The starting design is an antibody Fv that sits against a largely helical face of an AlpA family transcriptional regulator from Sphingomonas. All structures and binding effects described here are computed, and none has been measured.

Target sequence: MTQQAEKSRWEGPLPFTPRMLDADLAALYMGVSRRKFLTRVEQHTYPAPTRDGGNTVWDRHVLDRYLDARSGLA

Starting design: VH: EVQLVESGGGLVQPGGSLRLSCAASGYTISDYAMNWVRQAPGKGLEWVGWILGRIGESTYAADFKRRFTFSLDTSKSTAYLQMNSLRAEDTAVYYCAKGSLLDDDDDGDIGVWGQGTLVTVSS VL: DIQMTQSPSSLSASVGDRVTITCSASQDIEEVLNWYQQKPGKAPKVLIYFADNLQSGVPSRFSGSGSGTDFTLTISSLQPEDFATYYCQQSISAFSTFGQGTKVEIK

Predicted complex (target, then binder):
Amino acid sequence: MTQQAEKSRWEGPLPFTPRMLDADLAALYMGVSRRKFLTRVEQHTYPAPTRDGGNTVWDRHVLDRYLDARSGLA
Amino acid sequence: EVQLVESGGGLVQPGGSLRLSCAASGYTISDYAMNWVRQAPGKGLEWVGWILGRIGESTYAADFKRRFTFSLDTSKSTAYLQMNSLRAEDTAVYYCAKGSLLDDDDDGDIGVWGQGTLVTVSS
Amino acid sequence: DIQMTQSPSSLSASVGDRVTITCSASQDIEEVLNWYQQKPGKAPKVLIYFADNLQSGVPSRFSGSGSGTDFTLTISSLQPEDFATYYCQQSISAFSTFGQGTKVEIK
Repeated sequence: MTQQAEKSRWEGPLPFTPRMLDADLAALYMGVSRRKFLTRVEQHTYPAPTRDGGNTVWDRHVLDRYLDARSGLA
Repeated sequence: EVQLVESGGGLVQPGGSLRLSCAASGYTISDYAMNWVRQAPGKGLEWVGWILGRIGESTYAADFKRRFTFSLDTSKSTAYLQMNSLRAEDTAVYYCAKGSLLDDDDDGDIGVWGQGTLVTVSS
Repeated sequence: DIQMTQSPSSLSASVGDRVTITCSASQDIEEVLNWYQQKPGKAPKVLIYFADNLQSGVPSRFSGSGSGTDFTLTISSLQPEDFATYYCQQSISAFSTFGQGTKVEIK
């Protein structure tokens, strides 16, 4: 039995924490506004994104490692 | 008032080395990325890379990764660009520029660049 | 690396003309795009940041638009002091890149 992949839209409560985050979700995950998140990416204080097809996304694991390093958990 | 002043440019032979300085005043240089940008005579802007002292990280454009090294001396409020194995195509005005656009809380410090220092690599 | 392509490479226009310069990115850069003005012998100066935010002290005749891959700088009524070269820059990736520049000449 084959299931077709569907494009998801993340506007409500998520059933799980996604691994790859767009700018809006990455900002929410980091606890800042979209503008502040992208500013920090531009300033190099937050990790740069990766590419997923035509999308710009952040790997949540990369964000976690960044946060662990700043918190001294790494 | 934030100010950046580059120095250390000059004439150097191919294969030589040169260290550029970027003296900063008006802020703590380790708190913001310091960008290096160059411009060959009559050409466009070319990003060289950046250093951010607060996190101990640097990134270089691929062409410079093996030959150029950024460093900071926070006690002197100065950034350095060490250039090795220089080639004729490295002839350019070199600029330092404070961070990207900024601290969200300080509209007055947007886009501060130094005046540039000329490096000429000639046989 | 993300390539930034500006168009046109140069243009001539009269005082009072509306001037449009475009910048295309080889991949999605969100709105993390700056516009710079550079006059001969001077360092570049920021005009527009984050695609459409006017830098303090820049005349309101300058405006920016776009998101994703296609961006536009507009000068609504060209003035003699706007003779300069204009650059776009993406800074969303760790490897920032500039467009090749657009030289604006006043007739």

Numbering is sequential along each chain; binder residues carry VH or VL, and residues without a prefix belong to the target. VL supplies most of the initial interface. VL V32, VL N34 and VL S91 surround E42, VL E30 and VL E31 form salt bridges with R34, VL F50 lies against R35 and L38, and VL I92 meets P49. VH W50 and VH L52 rest on H44, while VH D104 pairs with K36.

The first round makes VH L52N/G99Y. The leucine lies against H44 and T45, and the glycine has no stable partner. The variant is predicted to bind better, and both substitutions are kept. VH N52 hydrogen-bonds to the backbone of Q43, VH Y99 rests on E42, and VH A33 now engages Q43. Either polar pairing or aromatic filling could explain the gain, as the substitutions are not tested separately.

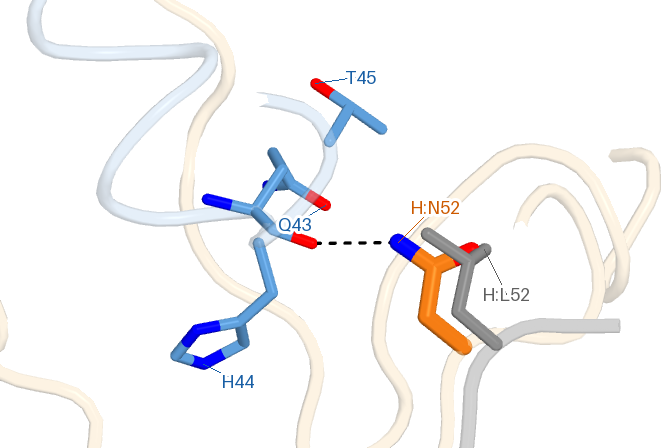
VH L52N beside target Q43, H44 and T45, with the old side chain gray, the new one orange and target residues blue. The close-ups each come from a single predicted structure, whose polar contacts are dashed; the text counts only contacts that most of the models share.

The second round tries VL I92Y, replacing the CDR-L3 isoleucine that meets P49. The modelled interaction gets much weaker, and the isoleucine stays. Tyrosine reaches P49, T56 and W58, but VH A33 and VH N52 trade Q43 for H44. The ring may shift the whole Fv, so that extra local contact comes at a cost elsewhere.

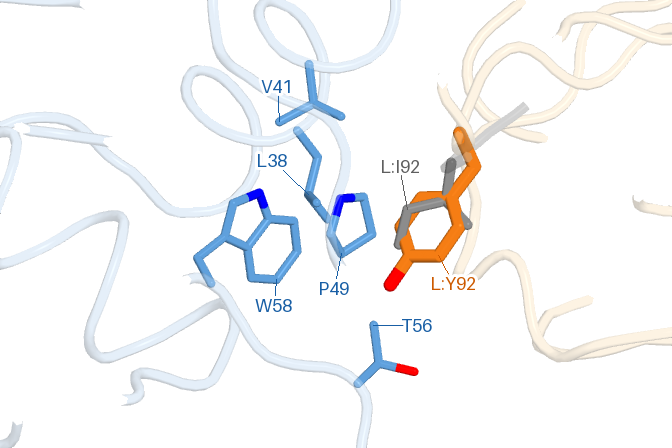
VL I92Y with target L38, V41, P49, T56 and W58.

Next, VH I55G removes a CDR-H2 side chain that leans on T45. It underperforms the best design so far in silico and is dropped. Glycine makes no lasting contact, and the hydrogen bond from VL S91 to E42 disappears. Lost nonpolar surface or a more flexible loop may be responsible.

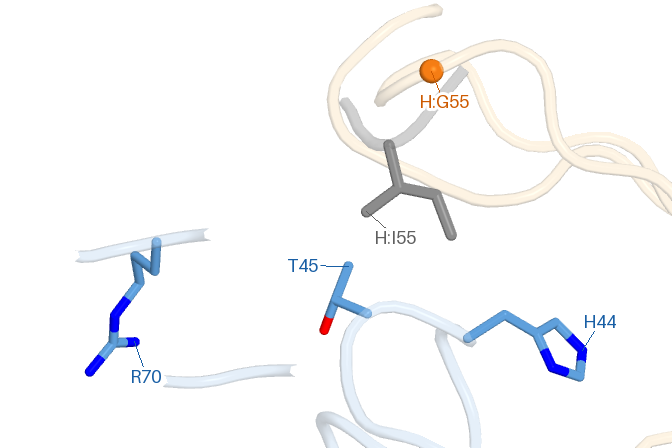
VH I55G near target H44, T45 and R70.

The fourth round combines VH D104Y with VL S91G/I92T. At this stage the aspartate pairs with R35, the serine hydrogen-bonds to E42, and the isoleucine touches P49. The calculation strongly disfavors the combination, which is discarded. No reliable binding arrangement emerges. Giving up charge pairing, hydrogen bonding and nonpolar surface together is plausibly too costly, though no single substitution can be blamed.

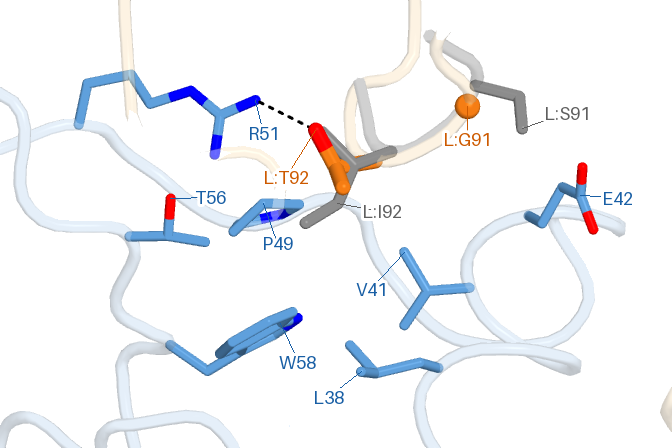
VL S91G/I92T among target residues including E42, P49 and W58.

VL V32W then places tryptophan where a CDR-L1 valine sits against L38 and E42. Predicted binding is far worse, so valine is retained. The variant cannot be placed on the target with confidence, probably because the indole is too large for a position so close to the helix.

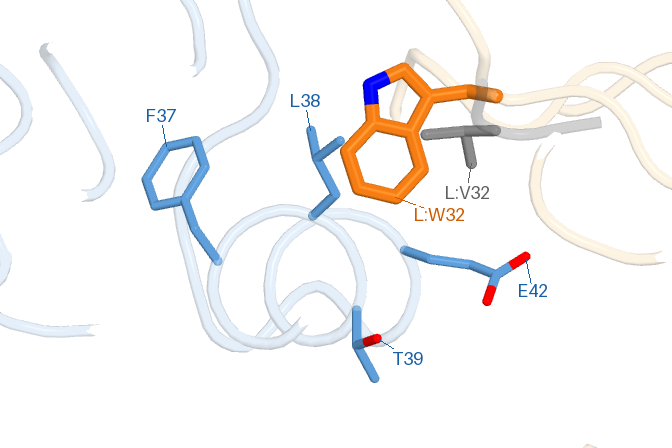
VL V32W laid onto the earlier design's pose, with target F37, L38, T39 and E42.

In the same loop, VL E30L replaces a glutamate that touches A23 and L38 and pairs with R34. This variant outperforms the best design so far in silico and takes its place. Leucine settles against L38, T56 and W58, and VL D28 gains a hydrogen bond to T56. This largely nonpolar patch seems to suit a hydrocarbon better than a carboxylate, especially with VL E31 still available to R34.

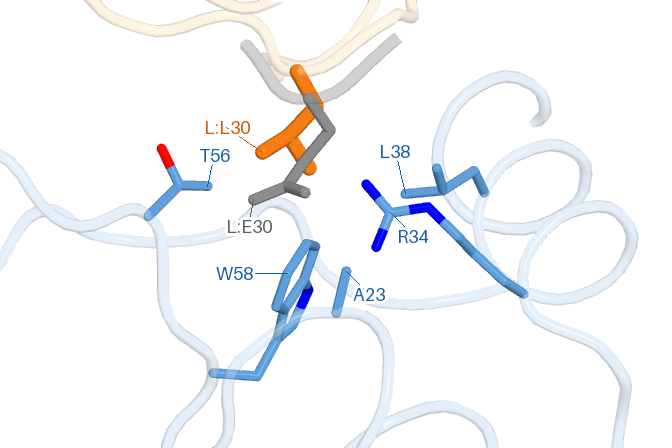
VL E30L with target A23, R34, L38, T56 and W58.

The seventh round, VH D105E, lengthens a CDR-H3 acid that only grazes K36. The substitution is predicted to be harmless but brings no gain, and it is not adopted. Glutamate remains just as marginal, suggesting that the extra reach finds no use.

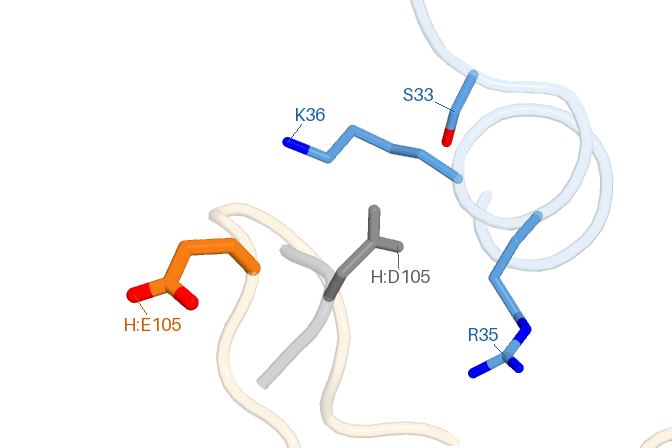
VH D105E near target S33, R35 and K36.

The eighth round makes VH R54A/L102D/I110G. The arginine skims T45, the leucine skims T39, and the isoleucine has no persistent target contact. The modelled interaction gets stronger, and all three substitutions are carried forward. VH D102 fits against K36, T39 and R40 and forms a salt bridge with R40, whereas VH A54 and VH G110 have no stable partners. An acid meeting this basic stretch of helix is the likeliest explanation, although its contribution is not isolated.

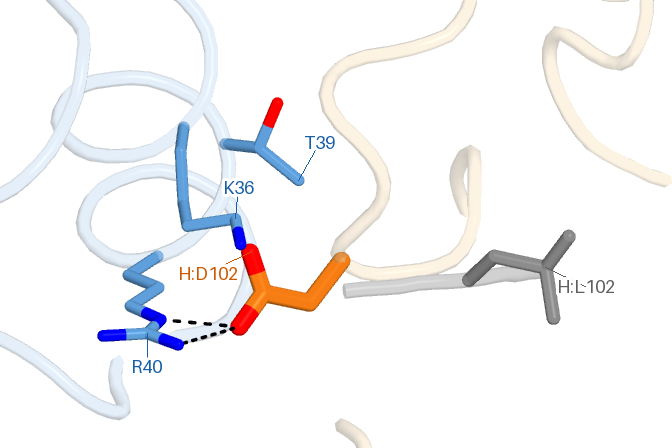
VH L102D beside target K36, T39 and R40.

VH I55L is then paired with VL N53S. The isoleucine now rests on H44, and the asparagine hardly reaches R35. Predicted binding is essentially unchanged, and neither substitution is kept. The leucine lies against Y66 and R70, while the serine hydrogen-bonds to R35. Taken with the glycine result, this suggests that VH position 55 benefits from nonpolar bulk but tolerates different shapes.

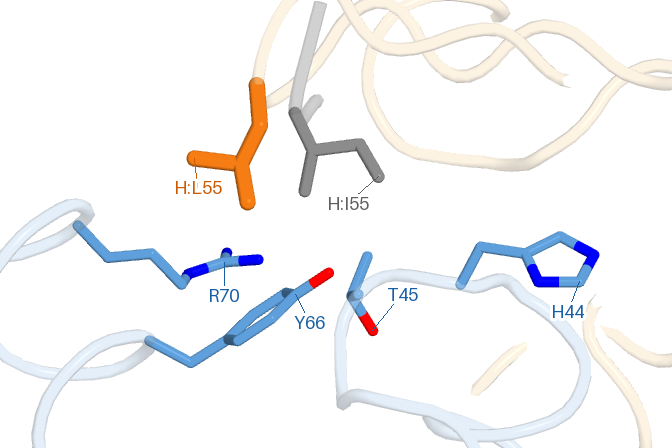
VH I55L with target H44, T45, Y66 and R70.

The tenth round, VH D106G, removes a CDR-H3 acid with no regular target partner. The calculation has no clear preference, so aspartate remains. Glycine also makes no steady contact, consistent with a position outside the interface.

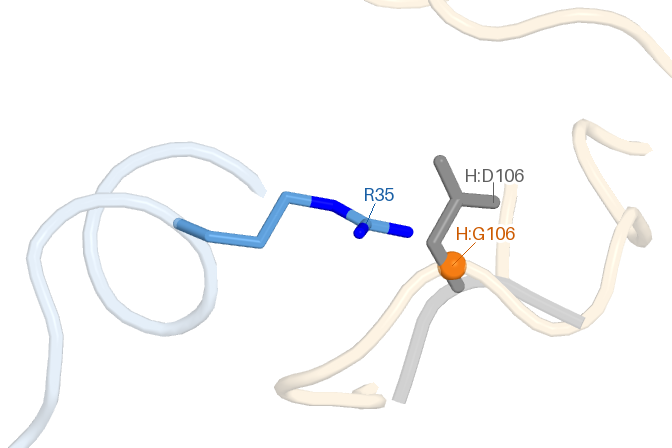
VH D106G near target R35.

The next round joins VH Y32N to VL E31R. The tyrosine lies against Q43, and the glutamate pairs with R34. In silico the variant underperforms by a wide margin and is set aside. Asparagine merely brushes Q43 and T45, arginine finds no stable partner, and VL L30 loses W58. Placing a positive charge near R34 probably hurts, as may the reduced cover of Q43, but the effects cannot be separated.

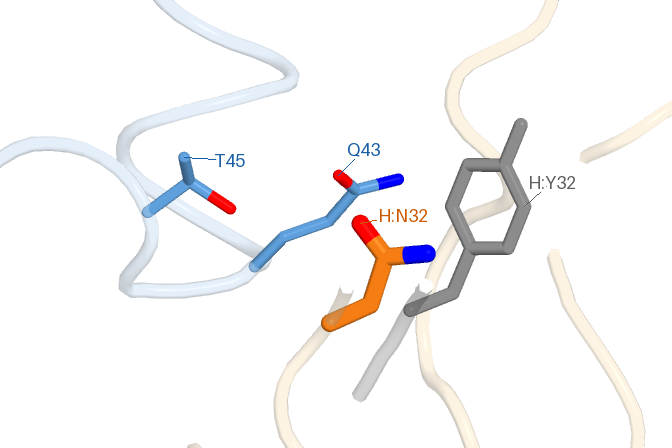
VH Y32N beside target Q43 and T45.

VH D31K/Y32I changes the same tyrosine on Q43, along with an aspartate at the fringe of T45. The modelled interaction is about as strong as before, and the pair is not retained. Lysine stays peripheral, while isoleucine preserves the contact with Q43. An aromatic ring therefore seems dispensable here if another sizeable nonpolar group takes over.

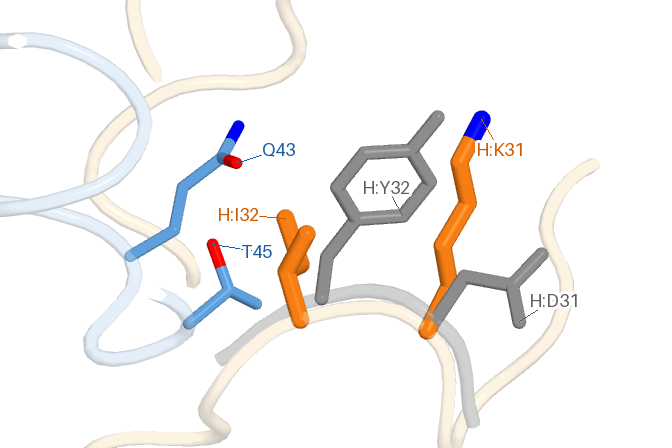
VH D31K/Y32I with target Q43 and T45.

The thirteenth round makes VL F50I/I92L, where phenylalanine spans R35, L38 and T39 and isoleucine meets P49. The pair is predicted to be harmful and is rejected. VL I50 loses R35, and VL L92 adds W58, but VH Y32 and VH A33 let go of Q43. The resemblance to VL I92Y suggests that reshaping this side chain moves the Fv, though losing the phenylalanine ring may also matter.

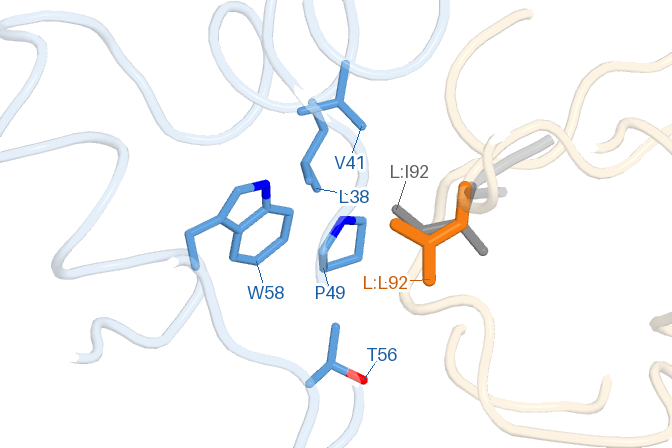
VL I92L among target L38, V41, P49, T56 and W58.

VH A33S/N52H alters an alanine that holds Q43 through packing and a backbone hydrogen bond, and an asparagine bonded to T45 and the Q43 backbone. The variant performs about level with the best design so far in silico and does not replace it. Serine adds hydrogen bonds to Q43, while histidine rests on H44 and keeps the bond to T45. These gains may simply offset the asparagine's lost bond to Q43.

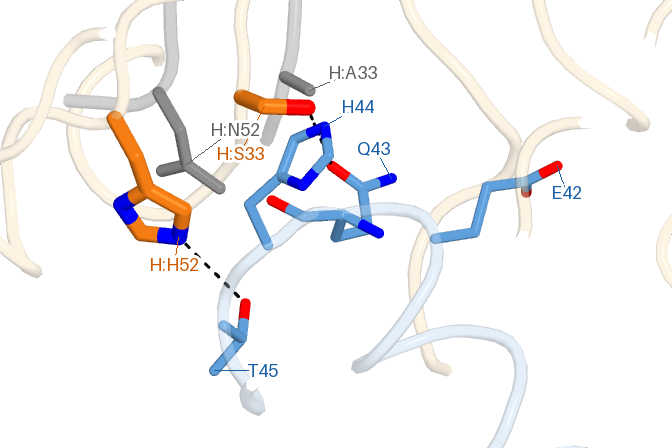
VH A33S/N52H beside target E42, Q43, H44 and T45.

The fifteenth round couples VH D106R with VL S93N. The aspartate has no lasting contact, and the serine lightly touches H44 and A48. The combination is disfavored by the calculation and left out. Arginine finds no steady partner, and asparagine only skirts H44, A48 and P49, so the contacts do not explain the decline.

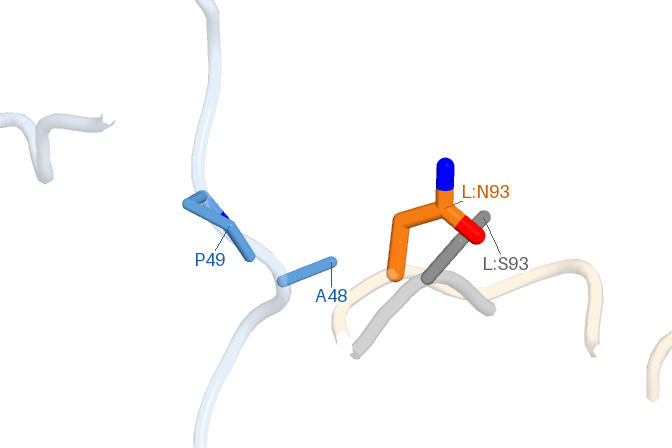
VL S93N near target A48 and P49.

The best design overall comes from the eighth round and carries VH L52N/R54A/G99Y/L102D/I110G and VL E30L. It is predicted to bind far better than the starting design, and its interface is modelled with confidence.

Final design: VH: EVQLVESGGGLVQPGGSLRLSCAASGYTISDYAMNWVRQAPGKGLEWVGWINGAIGESTYAADFKRRFTFSLDTSKSTAYLQMNSLRAEDTAVYYCAKYSLDDDDDDGDGGVWGQGTLVTVSS VL: DIQMTQSPSSLSASVGDRVTITCSASQDILEVLNWYQQKPGKAPKVLIYFADNLQSGVPSRFSGSGSGTDFTLTISSLQPEDFATYYCQQSISAFSTFGQGTKVEIK

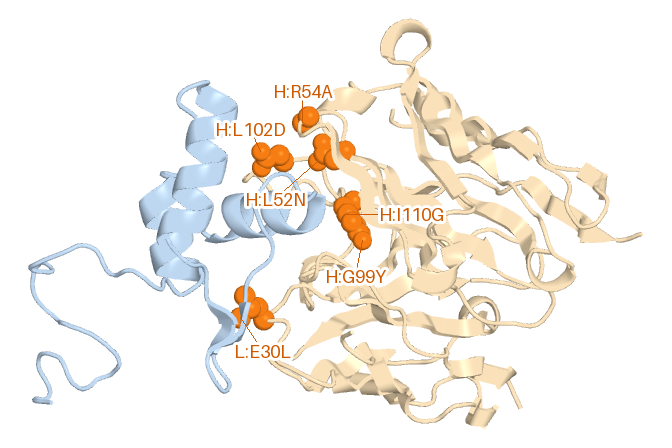
The whole final complex, with the target pale blue, the binder pale orange and side chains that differ from the start as orange spheres.

For this target, the predictions favor a binder that follows the changing chemistry of the helix from R34 to Q43. Its basic residues call for acids, with VL E31 facing R34, VH D102 facing R40 and VH D104 beside K36. The patch formed by L38, T56 and W58 prefers leucine to glutamate at VL position 30, while VL F50 covers R35, L38 and T39. Around E42, the favored arrangement combines compact VL V32, hydrogen bonds from VL N34 and VL S91, and the ring of VH Y99. The stretch from Q43 to T45 takes hydrogen bonds from VH W50, VH N52 and the backbones of VH A33 and VH S100, supported by nonpolar bulk at VH positions 32 and 55. At P49, no tested variant improves on VL I92.

The predictions argue against large aromatics at VL positions 32 and 92, glycine at VH position 55 and, less certainly, a positive charge facing R34. They give little reason to adjust the peripheral acids of CDR-H3, and they disfavor gaining local contact at the expense of the hold that VH has on Q43.